# A nanobody against a MarR-type helix-turn-helix domain

The binder covers a mostly helical surface on an HTH marR-type domain-containing protein from Candidatus Micrarchaeota. The patch is rich in leucine and other nonpolar residues, with some polar and charged side chains among them.

Target sequence: MALRELLFRSKPLSILLQLKDTSKEWYASNLALASGTTYVHTTKLLKEFKKLNLVAFEQKGRTKRVKLTEKGTQVTAALNEMMVKLEEKEEKPVQK

Starting nanobody: EVQLVESGGGLVQAGGSLRLSCVASGITDDAVLLAWYRQPPGNERDWVATIFIDVKIYADSVKGRFTVSRDNAKNTLYLQMNSLEPEDTATYYCWDFQNKIWGQGTLVTVSS

Here is the predicted structure of the unmutated complex.
């Protein structure tokens, strides 16, 4: 539980995990809202993700849709697997 | 083919420090999500630290004592271990979440 909360407090991780939901069209403004951060901070992180080939932008009129690349999908799946495994181990010790 | 090779392990006294290295070779695409795990004698592998871009996450048992970092120019992942305790004795492995590969491990022994 505590580790999952820590991972979601990281804005880069939160943004990447939001992009996993392909039922929504993502762009910088709604990613910022969903991740609890500013538009400027979100666009900066998305540019870094693009440099690392984790996301791609698709121009649609004046807006840019944000999608995970194949590499981005693999990384996001690995982060999710890590969270699940670590939550299983952390269940044991809520001790004082 | 992707390979991970750990080094820097050894025998150190309690309170001491070591720096482990994990050199990645193989594909040209940089790994973004890497971790250190450790396997104490007679136990399962335990997670130690993860690095994702510039985000660093640590197990509670090592927080404040260990620092994970990397040098992308050298394709090398580091683990700086300070204030070592006998309970840190283990074989340390690096793990690449994307390629799902382990290194061969490097042994760290911390004596009293």
């Amino acid at each position: 539980m505590a580790l999952r909360e820590l991972l979601f407090r990281s804005k880069p991780l939160s943004i990447l995990l939001q992009l996993k939901d392909t039922s929504k069209e993502w762009y910088a403004s709604n990613l910022a809202l969903a991740s609890g951060t500013t538009y400027v901070h979100t666009t900066k992180l998305l540019k870094e993700f693009k440099k690392l080939n984790l996301v791609a932008f698709e121009q649609k009129g004046r807006t840019k849709r944000v999608k995970l690349t194949e590499k981005g999908t693999q990384v996001t799946a690995a982060l999710n697997e890590m969270m699940v495994k670590l939550e299983e181990k952390e269940e044991k010790p809520v001790q004082k | 083919e992707v390979q991970l090779v750990e080094s820097g392990g050894g025998l150190v006294q309690a309170g001491g420090s070591l720096r482990l290295s994990c050199v990645a070779s193989g594909i040209t695409d940089d790994a973004v999500l890497l971790a250190w795990y450790r396997q104490p004698p007679g136990n399962e592998r335990d997670w130690v630290a993860t690095i994702f871009i510039d985000v660093k996450i640590y197990a509670d048992s090592v927080k404040g004592r260990f620092t994970v970092s990397r040098d992308n120019a050298k394709n090398t992942l580091y683990l700086q271990m300070n204030s070592l305790e006998p309970e840190d004795t283990a074989t340390y492995y690096c793990w690449d979440f994307q390629n799902k590969i382990w290194g061969q491990g490097t042994l760290v022994t911390v004596s009293s």

All structures and binding effects described here come from computer prediction, with none measured at the bench. Residues are numbered sequentially along each chain, without an antibody numbering scheme. Mutations are always in the binder, and each mutant is made from and compared with the current lead, initially the starting nanobody.

## CDR1 and CDR2 on the nonpolar patch

What does I57L do in CDR2, where Ile57 rests against target Leu7?

Prediction: The mutation is predicted to be tolerated, with binding about the same, and the current lead stays. Leu57 touches target Leu13 instead, and binder Trp47 picks up target Met82. One aliphatic side chain seems able to replace another of equal size here.

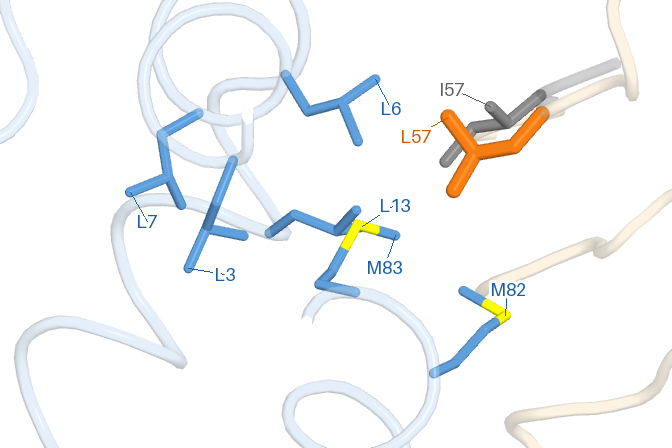
I57L near target Leu7, Leu13 and Met82, with the old side chain gray, the new one orange and target residues blue. Each close-up shows one of several predicted models, with close polar atoms joined by dashes; the discussion ignores those that don't recur across predictions.

What follows from D29L/L33D in CDR1, where Asp29 grazes target Lys71 and Leu33 lies on target Val75, Ala78 and Leu79?

Prediction: The pair is predicted to weaken binding greatly, and no reliable pose emerges. Burying a carboxylate among the nonpolar neighbours of position 33 is a plausible cause, though neither mutation is tested alone.

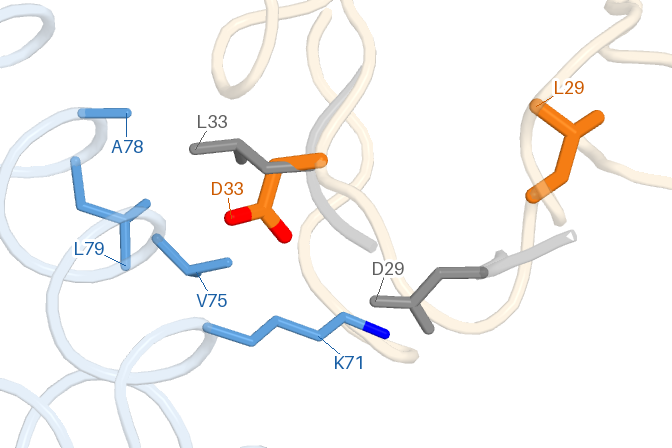
D29L/L33D laid onto the earlier pose, with target Lys71, Val75, Ala78 and Leu79.

How does F52I/N99H fare? In CDR2, Phe52 spans target Pro12, Leu13, Leu16, Leu54, Val75 and Leu79, while Asn99 in CDR3 has no steady partner.

Prediction: This mutant is predicted to strengthen binding and becomes the current lead. Ile52 touches only target Leu13 and Leu79, and His99 brushes target Gln74. The pose shifts: binder Ile53 reaches target Leu54, Ile57 reaches Met82 and Gln98 gains a backbone hydrogen bond with Gln74, while Phe97 leaves Ala78. A smaller residue 52 may let the binder settle better, but the two mutations cannot be credited separately.

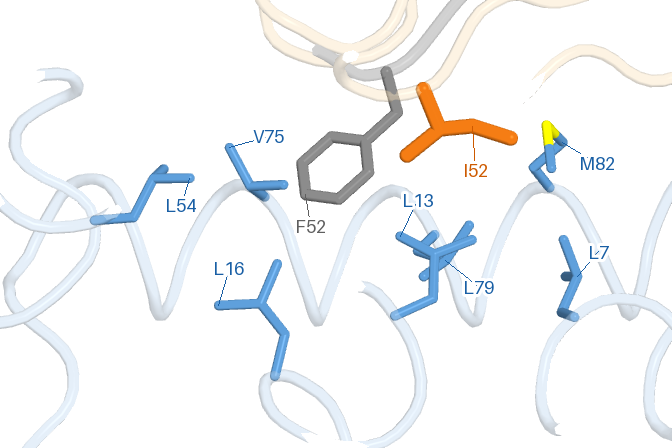
F52I among target Leu13, Leu16, Leu54, Val75 and Leu79.

Next door, binder Ile53 sits on target Phe49 and Leu54. What is the effect of I53F?

Prediction: Binding is predicted to weaken. The ring keeps both partners and adds target Pro12, Leu13, Leu16 and Leu52, so lost contacts are not the explanation. Its bulk may fit less comfortably than isoleucine.

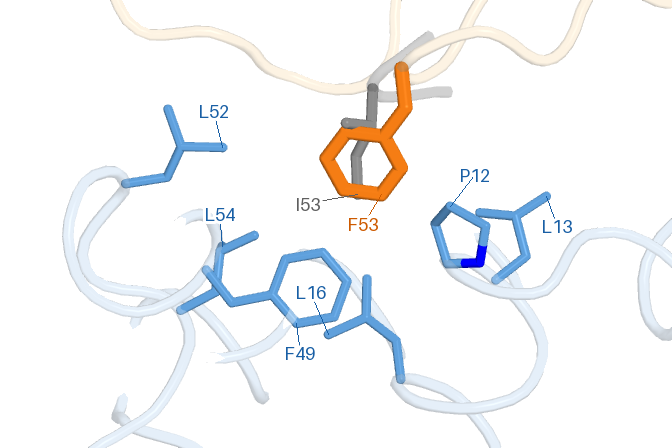
I53F with target Pro12, Leu13, Leu16, Phe49, Leu52 and Leu54.

## CDR3 and CDR1 around target Lys71 and Gln74

Binder Gln98 lies against target Gln74 and Val75 and makes a backbone hydrogen bond with Gln74. What happens with Q98N?

Prediction: The mutation is predicted to be very damaging. Asn98 only skims those residues, the pose moves, and the binder loses both the Asp30 salt bridge to target Lys71 and the Ile57 contact with target Met82. An amide one carbon shorter probably cannot sit in the same way.

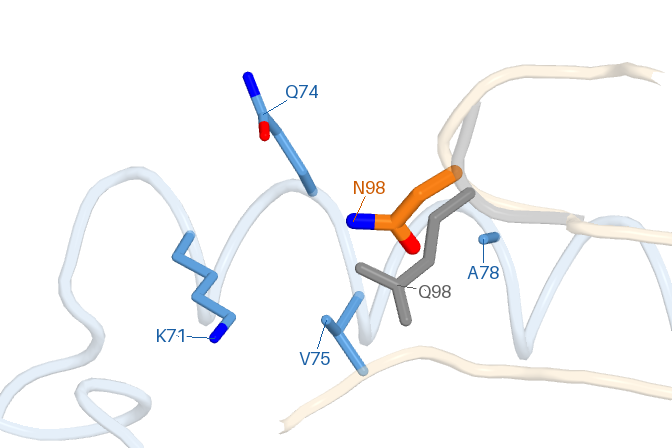
Q98N beside target Lys71, Gln74, Val75 and Ala78.

What about D30G, given that binder Asp30 holds target Lys71 through a salt bridge and a backbone hydrogen bond?

Prediction: It is predicted to weaken binding. Gly30 hardly meets the lysine. Binder Asp29 steps in with packing and a backbone hydrogen bond, but Ile57 loses target Met82 and Gln98 loses its bond to target Gln74. Glycine removes the charge pairing and may also loosen the loop.

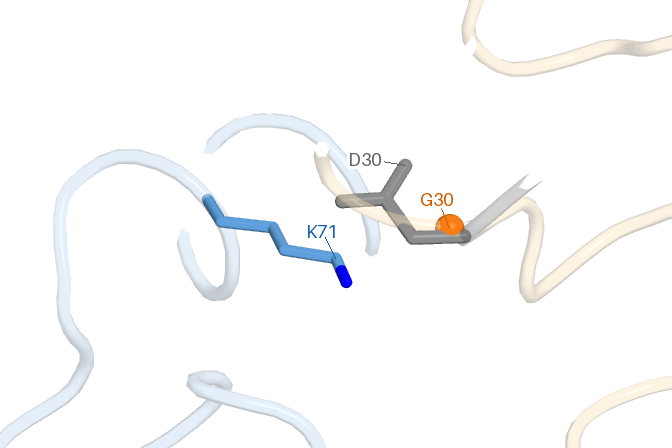
D30G next to target Lys71.

How does Q98H compare, replacing the glutamine that hydrogen-bonds with target Gln74 and covers Val75?

Prediction: Binding is predicted to weaken sharply, and the binder cannot be placed with confidence. Histidine is polar too, but its rigid ring is probably a poor substitute for a slender, flexible chain.

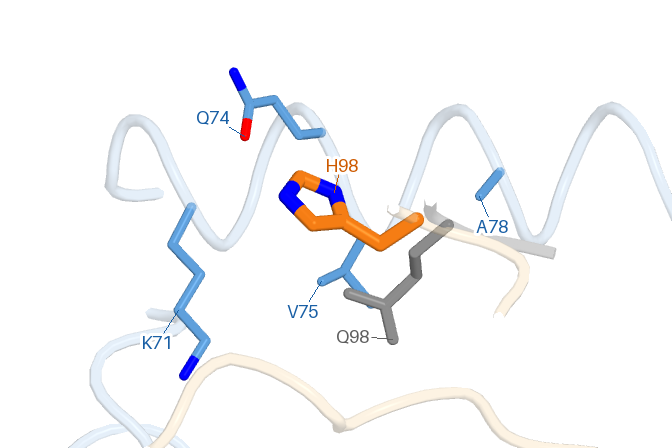
Q98H near target Lys71, Gln74, Val75 and Ala78.

Binder Asp29 makes no lasting contact with the target in the current lead. What comes of D29S?

Prediction: The mutation is predicted to be advantageous, and this mutant becomes the current lead. Ser29 has no steady partner either, so contacts do not explain the gain. An effect on the shape or charge of CDR1 is possible.

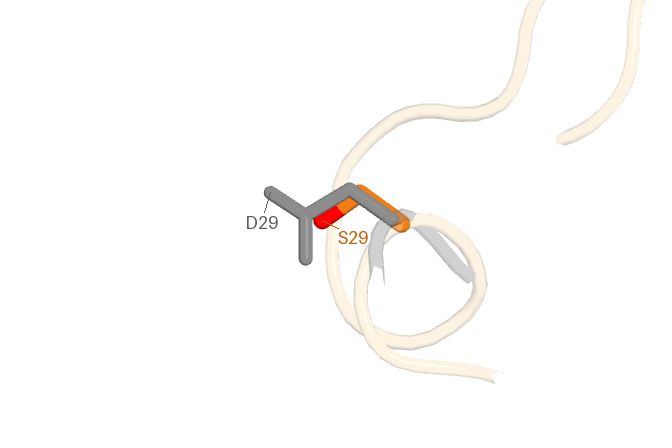
D29S, with no target residue close enough to be drawn.

## The face around target Leu13, Val75 and Met82

What does I52Y do where binder Ile52 now touches only target Leu13?

Prediction: It is predicted to weaken binding severely. Tyr52 reaches target Pro12, Leu13, Leu16 and Leu79, while binder Val55 trades Leu13 for Pro12. The ring may crowd the site, and its hydroxyl is ill suited to these nonpolar neighbours.

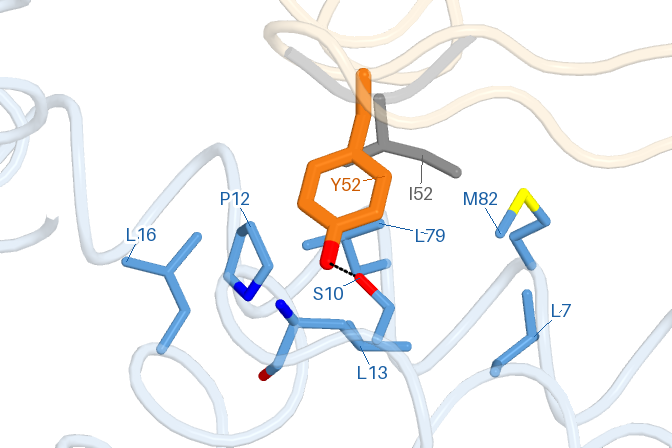
I52Y among target Pro12, Leu13, Leu16 and Leu79.

Binder Leu33 rests on target Ala78 and Leu79, and binder Ile57 on target Leu7 and Met82. How does L33K/I57T fare?

Prediction: The pair is predicted to be highly damaging, leaving no trustworthy pose. A charge and a hydroxyl each enter a greasy site, and either or both could be responsible.

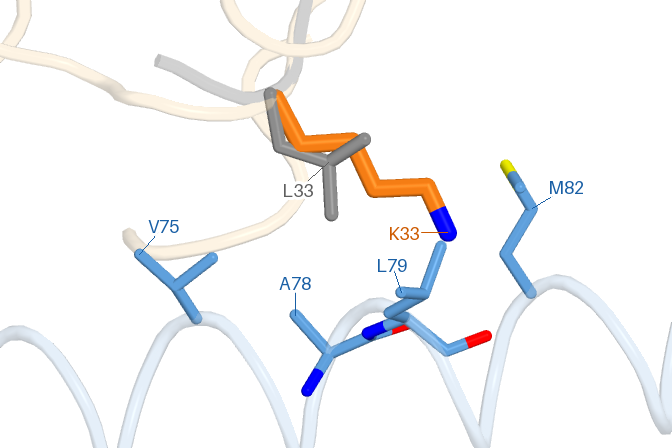
L33K laid onto the earlier pose, with target Val75, Ala78, Leu79 and Met82.

What results from V32L/F97S, where binder Val32 meets target Val75 and binder Phe97 meets target Met82?

Prediction: Binding is predicted to weaken greatly, with no dependable placement of the binder. Serine gives up the aromatic surface and leucine adds bulk in CDR1, but their shares of the loss are unknown.

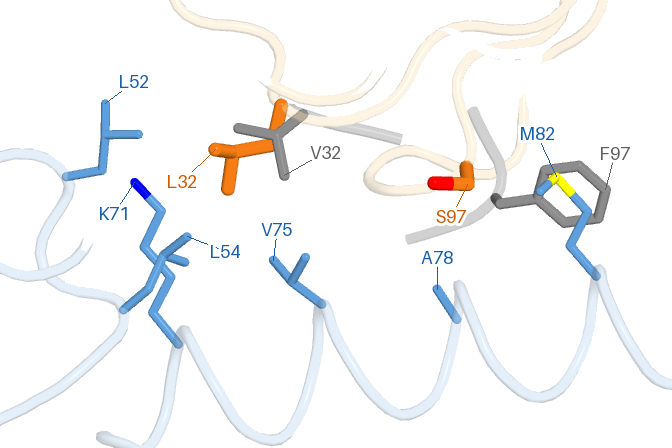
V32L/F97S with target Leu54, Val75, Ala78 and Met82.

And what of F97L by itself, at the same contact between binder Phe97 and target Met82?

Prediction: This mutation is predicted to be very damaging. Leu97 still touches Met82, and binder Val55 adds target Pro12, so the contacts offer little explanation. Methionine often packs well against aromatic rings, and the ring may also support the binder's own loops.

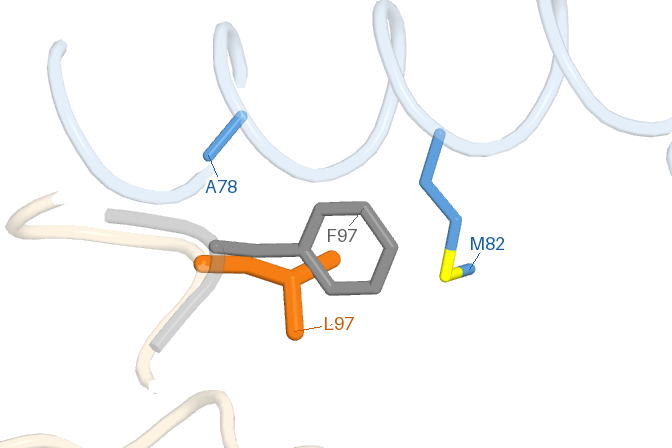
F97L beside target Ala78 and Met82.

What does I57F/Q98T do, altering both the binder's contact with target Leu7 and Met82 and its contact with target Gln74 and Val75?

Prediction: The mutant is predicted to weaken binding drastically, and its pose is unresolved. Threonine lacks glutamine's reach, which fits the other results at position 98, although a bulky Phe57 could also contribute.

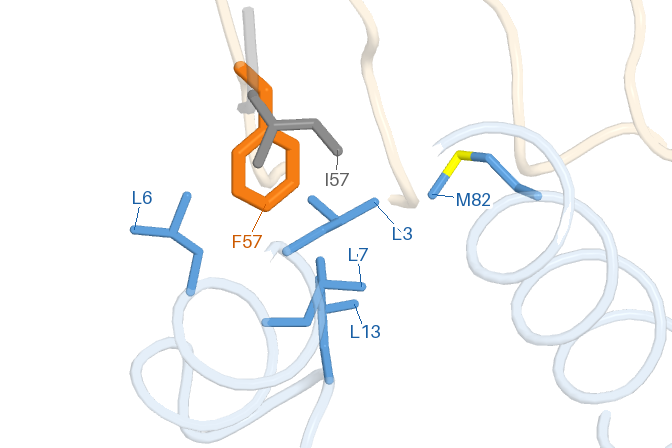
I57F near target Leu3, Leu6, Leu7, Leu13 and Met82.

How about V32F/I57M, where binder Val32 lies on target Val75 and binder Ile57 on target Leu7 and Met82?

Prediction: Together they are predicted to be severely damaging, and no convincing complex forms in the model. Both remain nonpolar, so shape is the likelier problem, perhaps a ring too large for position 32. Neither mutation is isolated.

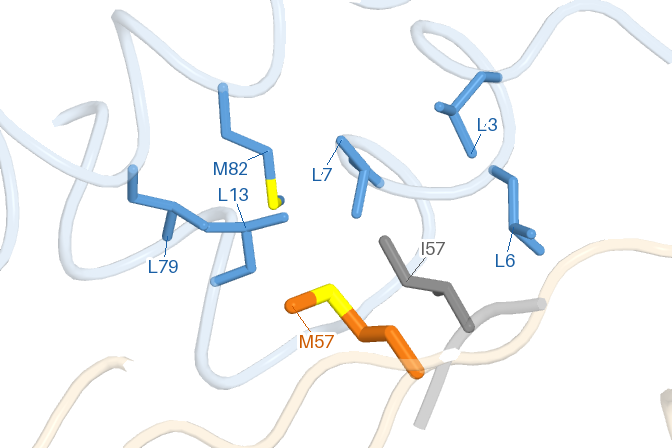
I57M near target Leu6, Leu7, Leu13 and Met82.

What follows from V32A/L33I, in the CDR1 pair that covers target Val75, Ala78 and Leu79?

Prediction: Binding is predicted to weaken. Ala32 keeps Val75, Ile33 touches all three residues and binder Ile52 adds target Met82, but binder Gln98 loses its hydrogen bond with target Gln74. Repacking here may disturb CDR3, which shares Val75.

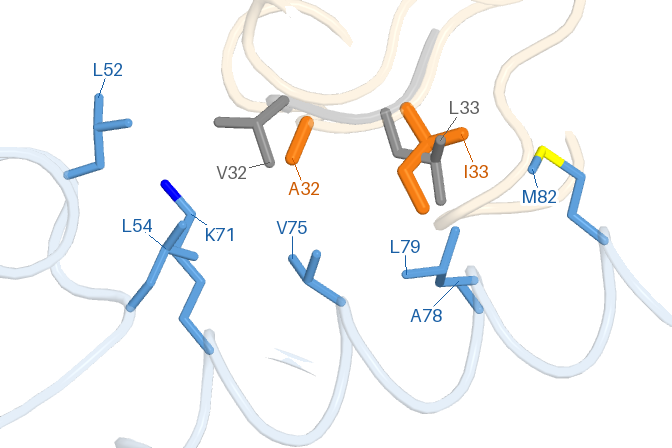
V32A/L33I against target Val75, Ala78 and Leu79.

## CDR2 and CDR3 on opposite sides of the patch

With Ser29 now in the binder, Gln98 still bonds with target Gln74 and touches Val75. What does Q98N do in this setting?

Prediction: It is predicted to weaken binding greatly here too. Asn98 keeps Val75 but lacks the hydrogen bond. Because that bond involves backbone, glutamine's length probably matters through how it positions the loop.

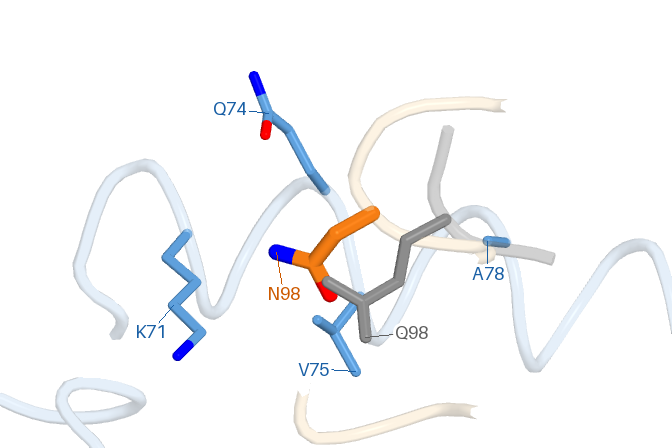
Q98N with target Lys71, Gln74, Val75 and Ala78.

What is the effect of I57N, where binder Ile57 bridges target Leu7 and Met82?

Prediction: The mutation is predicted to be highly damaging. Asn57 touches target Leu6 instead. Binder Leu33 gains target Val75, but Thr50 loses Met82 and Gln98 loses its bond with Gln74. Since leucine is tolerated in the starting nanobody, the similarly sized amide probably suffers from its polarity.

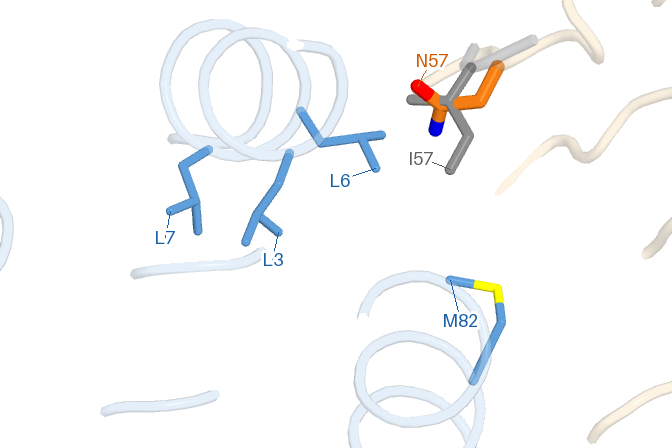
I57N near target Leu3, Leu6, Leu7 and Met82.

In CDR2, Thr50 contacts target Met82, and Val55 contacts target Ser10 and Leu13. How does T50K/V55A fare?

Prediction: Binding is predicted to weaken sharply, and the binder's position is left uncertain. Lysine brings a long, charged chain to a nonpolar contact, while alanine offers less packing surface. Either might account for the loss.

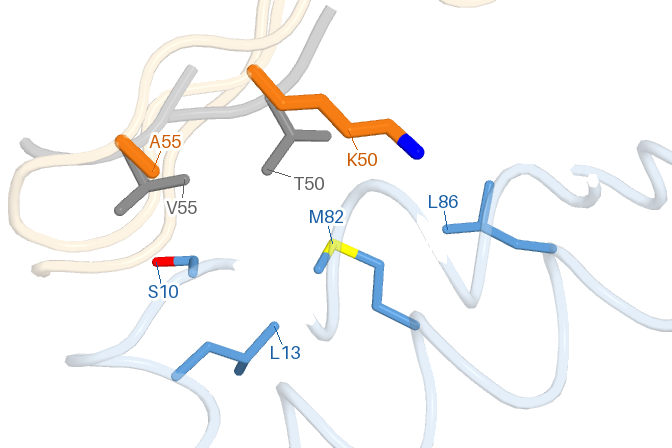
T50K/V55A with target Ser10, Leu13, Met82 and Leu86.

What does V55I/Q98N do, with binder Val55 on target Ser10 and Leu13, and binder Gln98 on target Gln74 and Val75?

Prediction: The pair is predicted to be very damaging. Ile55 touches target Pro12 and Leu13, while Asn98 only brushes target Gln74, Val75 and Ala78. Q98N alone gives a large predicted loss, so little can be concluded about V55I.

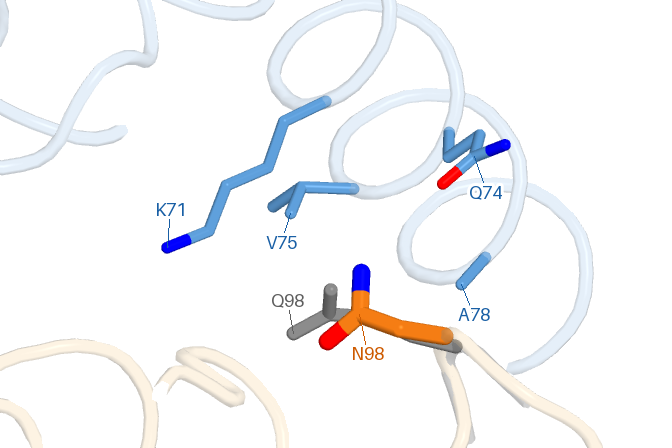
Q98N alongside target Lys71, Gln74, Val75 and Ala78.

## The whole interface

The best design overall carries D29S/F52I/N99H. It is predicted to bind far better than the starting nanobody, with moderate confidence in the modelled interface.

Final sequence: EVQLVESGGGLVQAGGSLRLSCVASGITSDAVLLAWYRQPPGNERDWVATIIIDVKIYADSVKGRFTVSRDNAKNTLYLQMNSLEPEDTATYYCWDFQHKIWGQGTLVTVSS

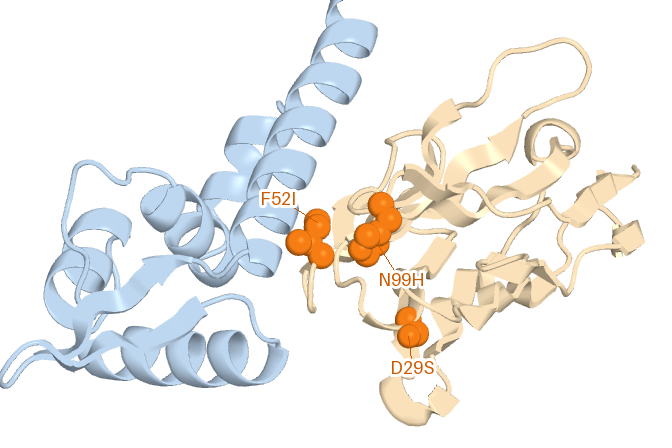
The final complex, with the target pale blue, the binder pale orange and the side chains that differ from the start as orange spheres.

The predictions favor compact, mostly nonpolar side chains across the middle of the patch. In CDR1, Val32 and Leu33 cover target Val75, Ala78 and Leu79. In CDR2, Ile52 and Val55 meet target Leu13, Ile53 meets Phe49 and Leu54, and Ile57 joins Leu7 to Met82. That methionine also receives binder Thr50 and Phe97, where the aromatic ring is preferred to leucine.

At the rim, the predictions favor binder Asp30 paired with target Lys71, glutamine at binder position 98 against target Gln74 and Val75, and serine over aspartate at binder position 29. The model also places binder Trp47 on target Leu86, Lys100 in a salt bridge with Glu81, and Arg45 in a backbone hydrogen bond with Lys89, though no mutant tests these.

The predictions argue against larger aromatic residues at binder positions 52 and 53, a polar residue at 57, and shorter or more rigid replacements at 98. Charges at 33 or 50 also look unfavorable, on the weaker evidence of double mutants. On this surface, a side chain that fits appears to count for more than one that touches many residues.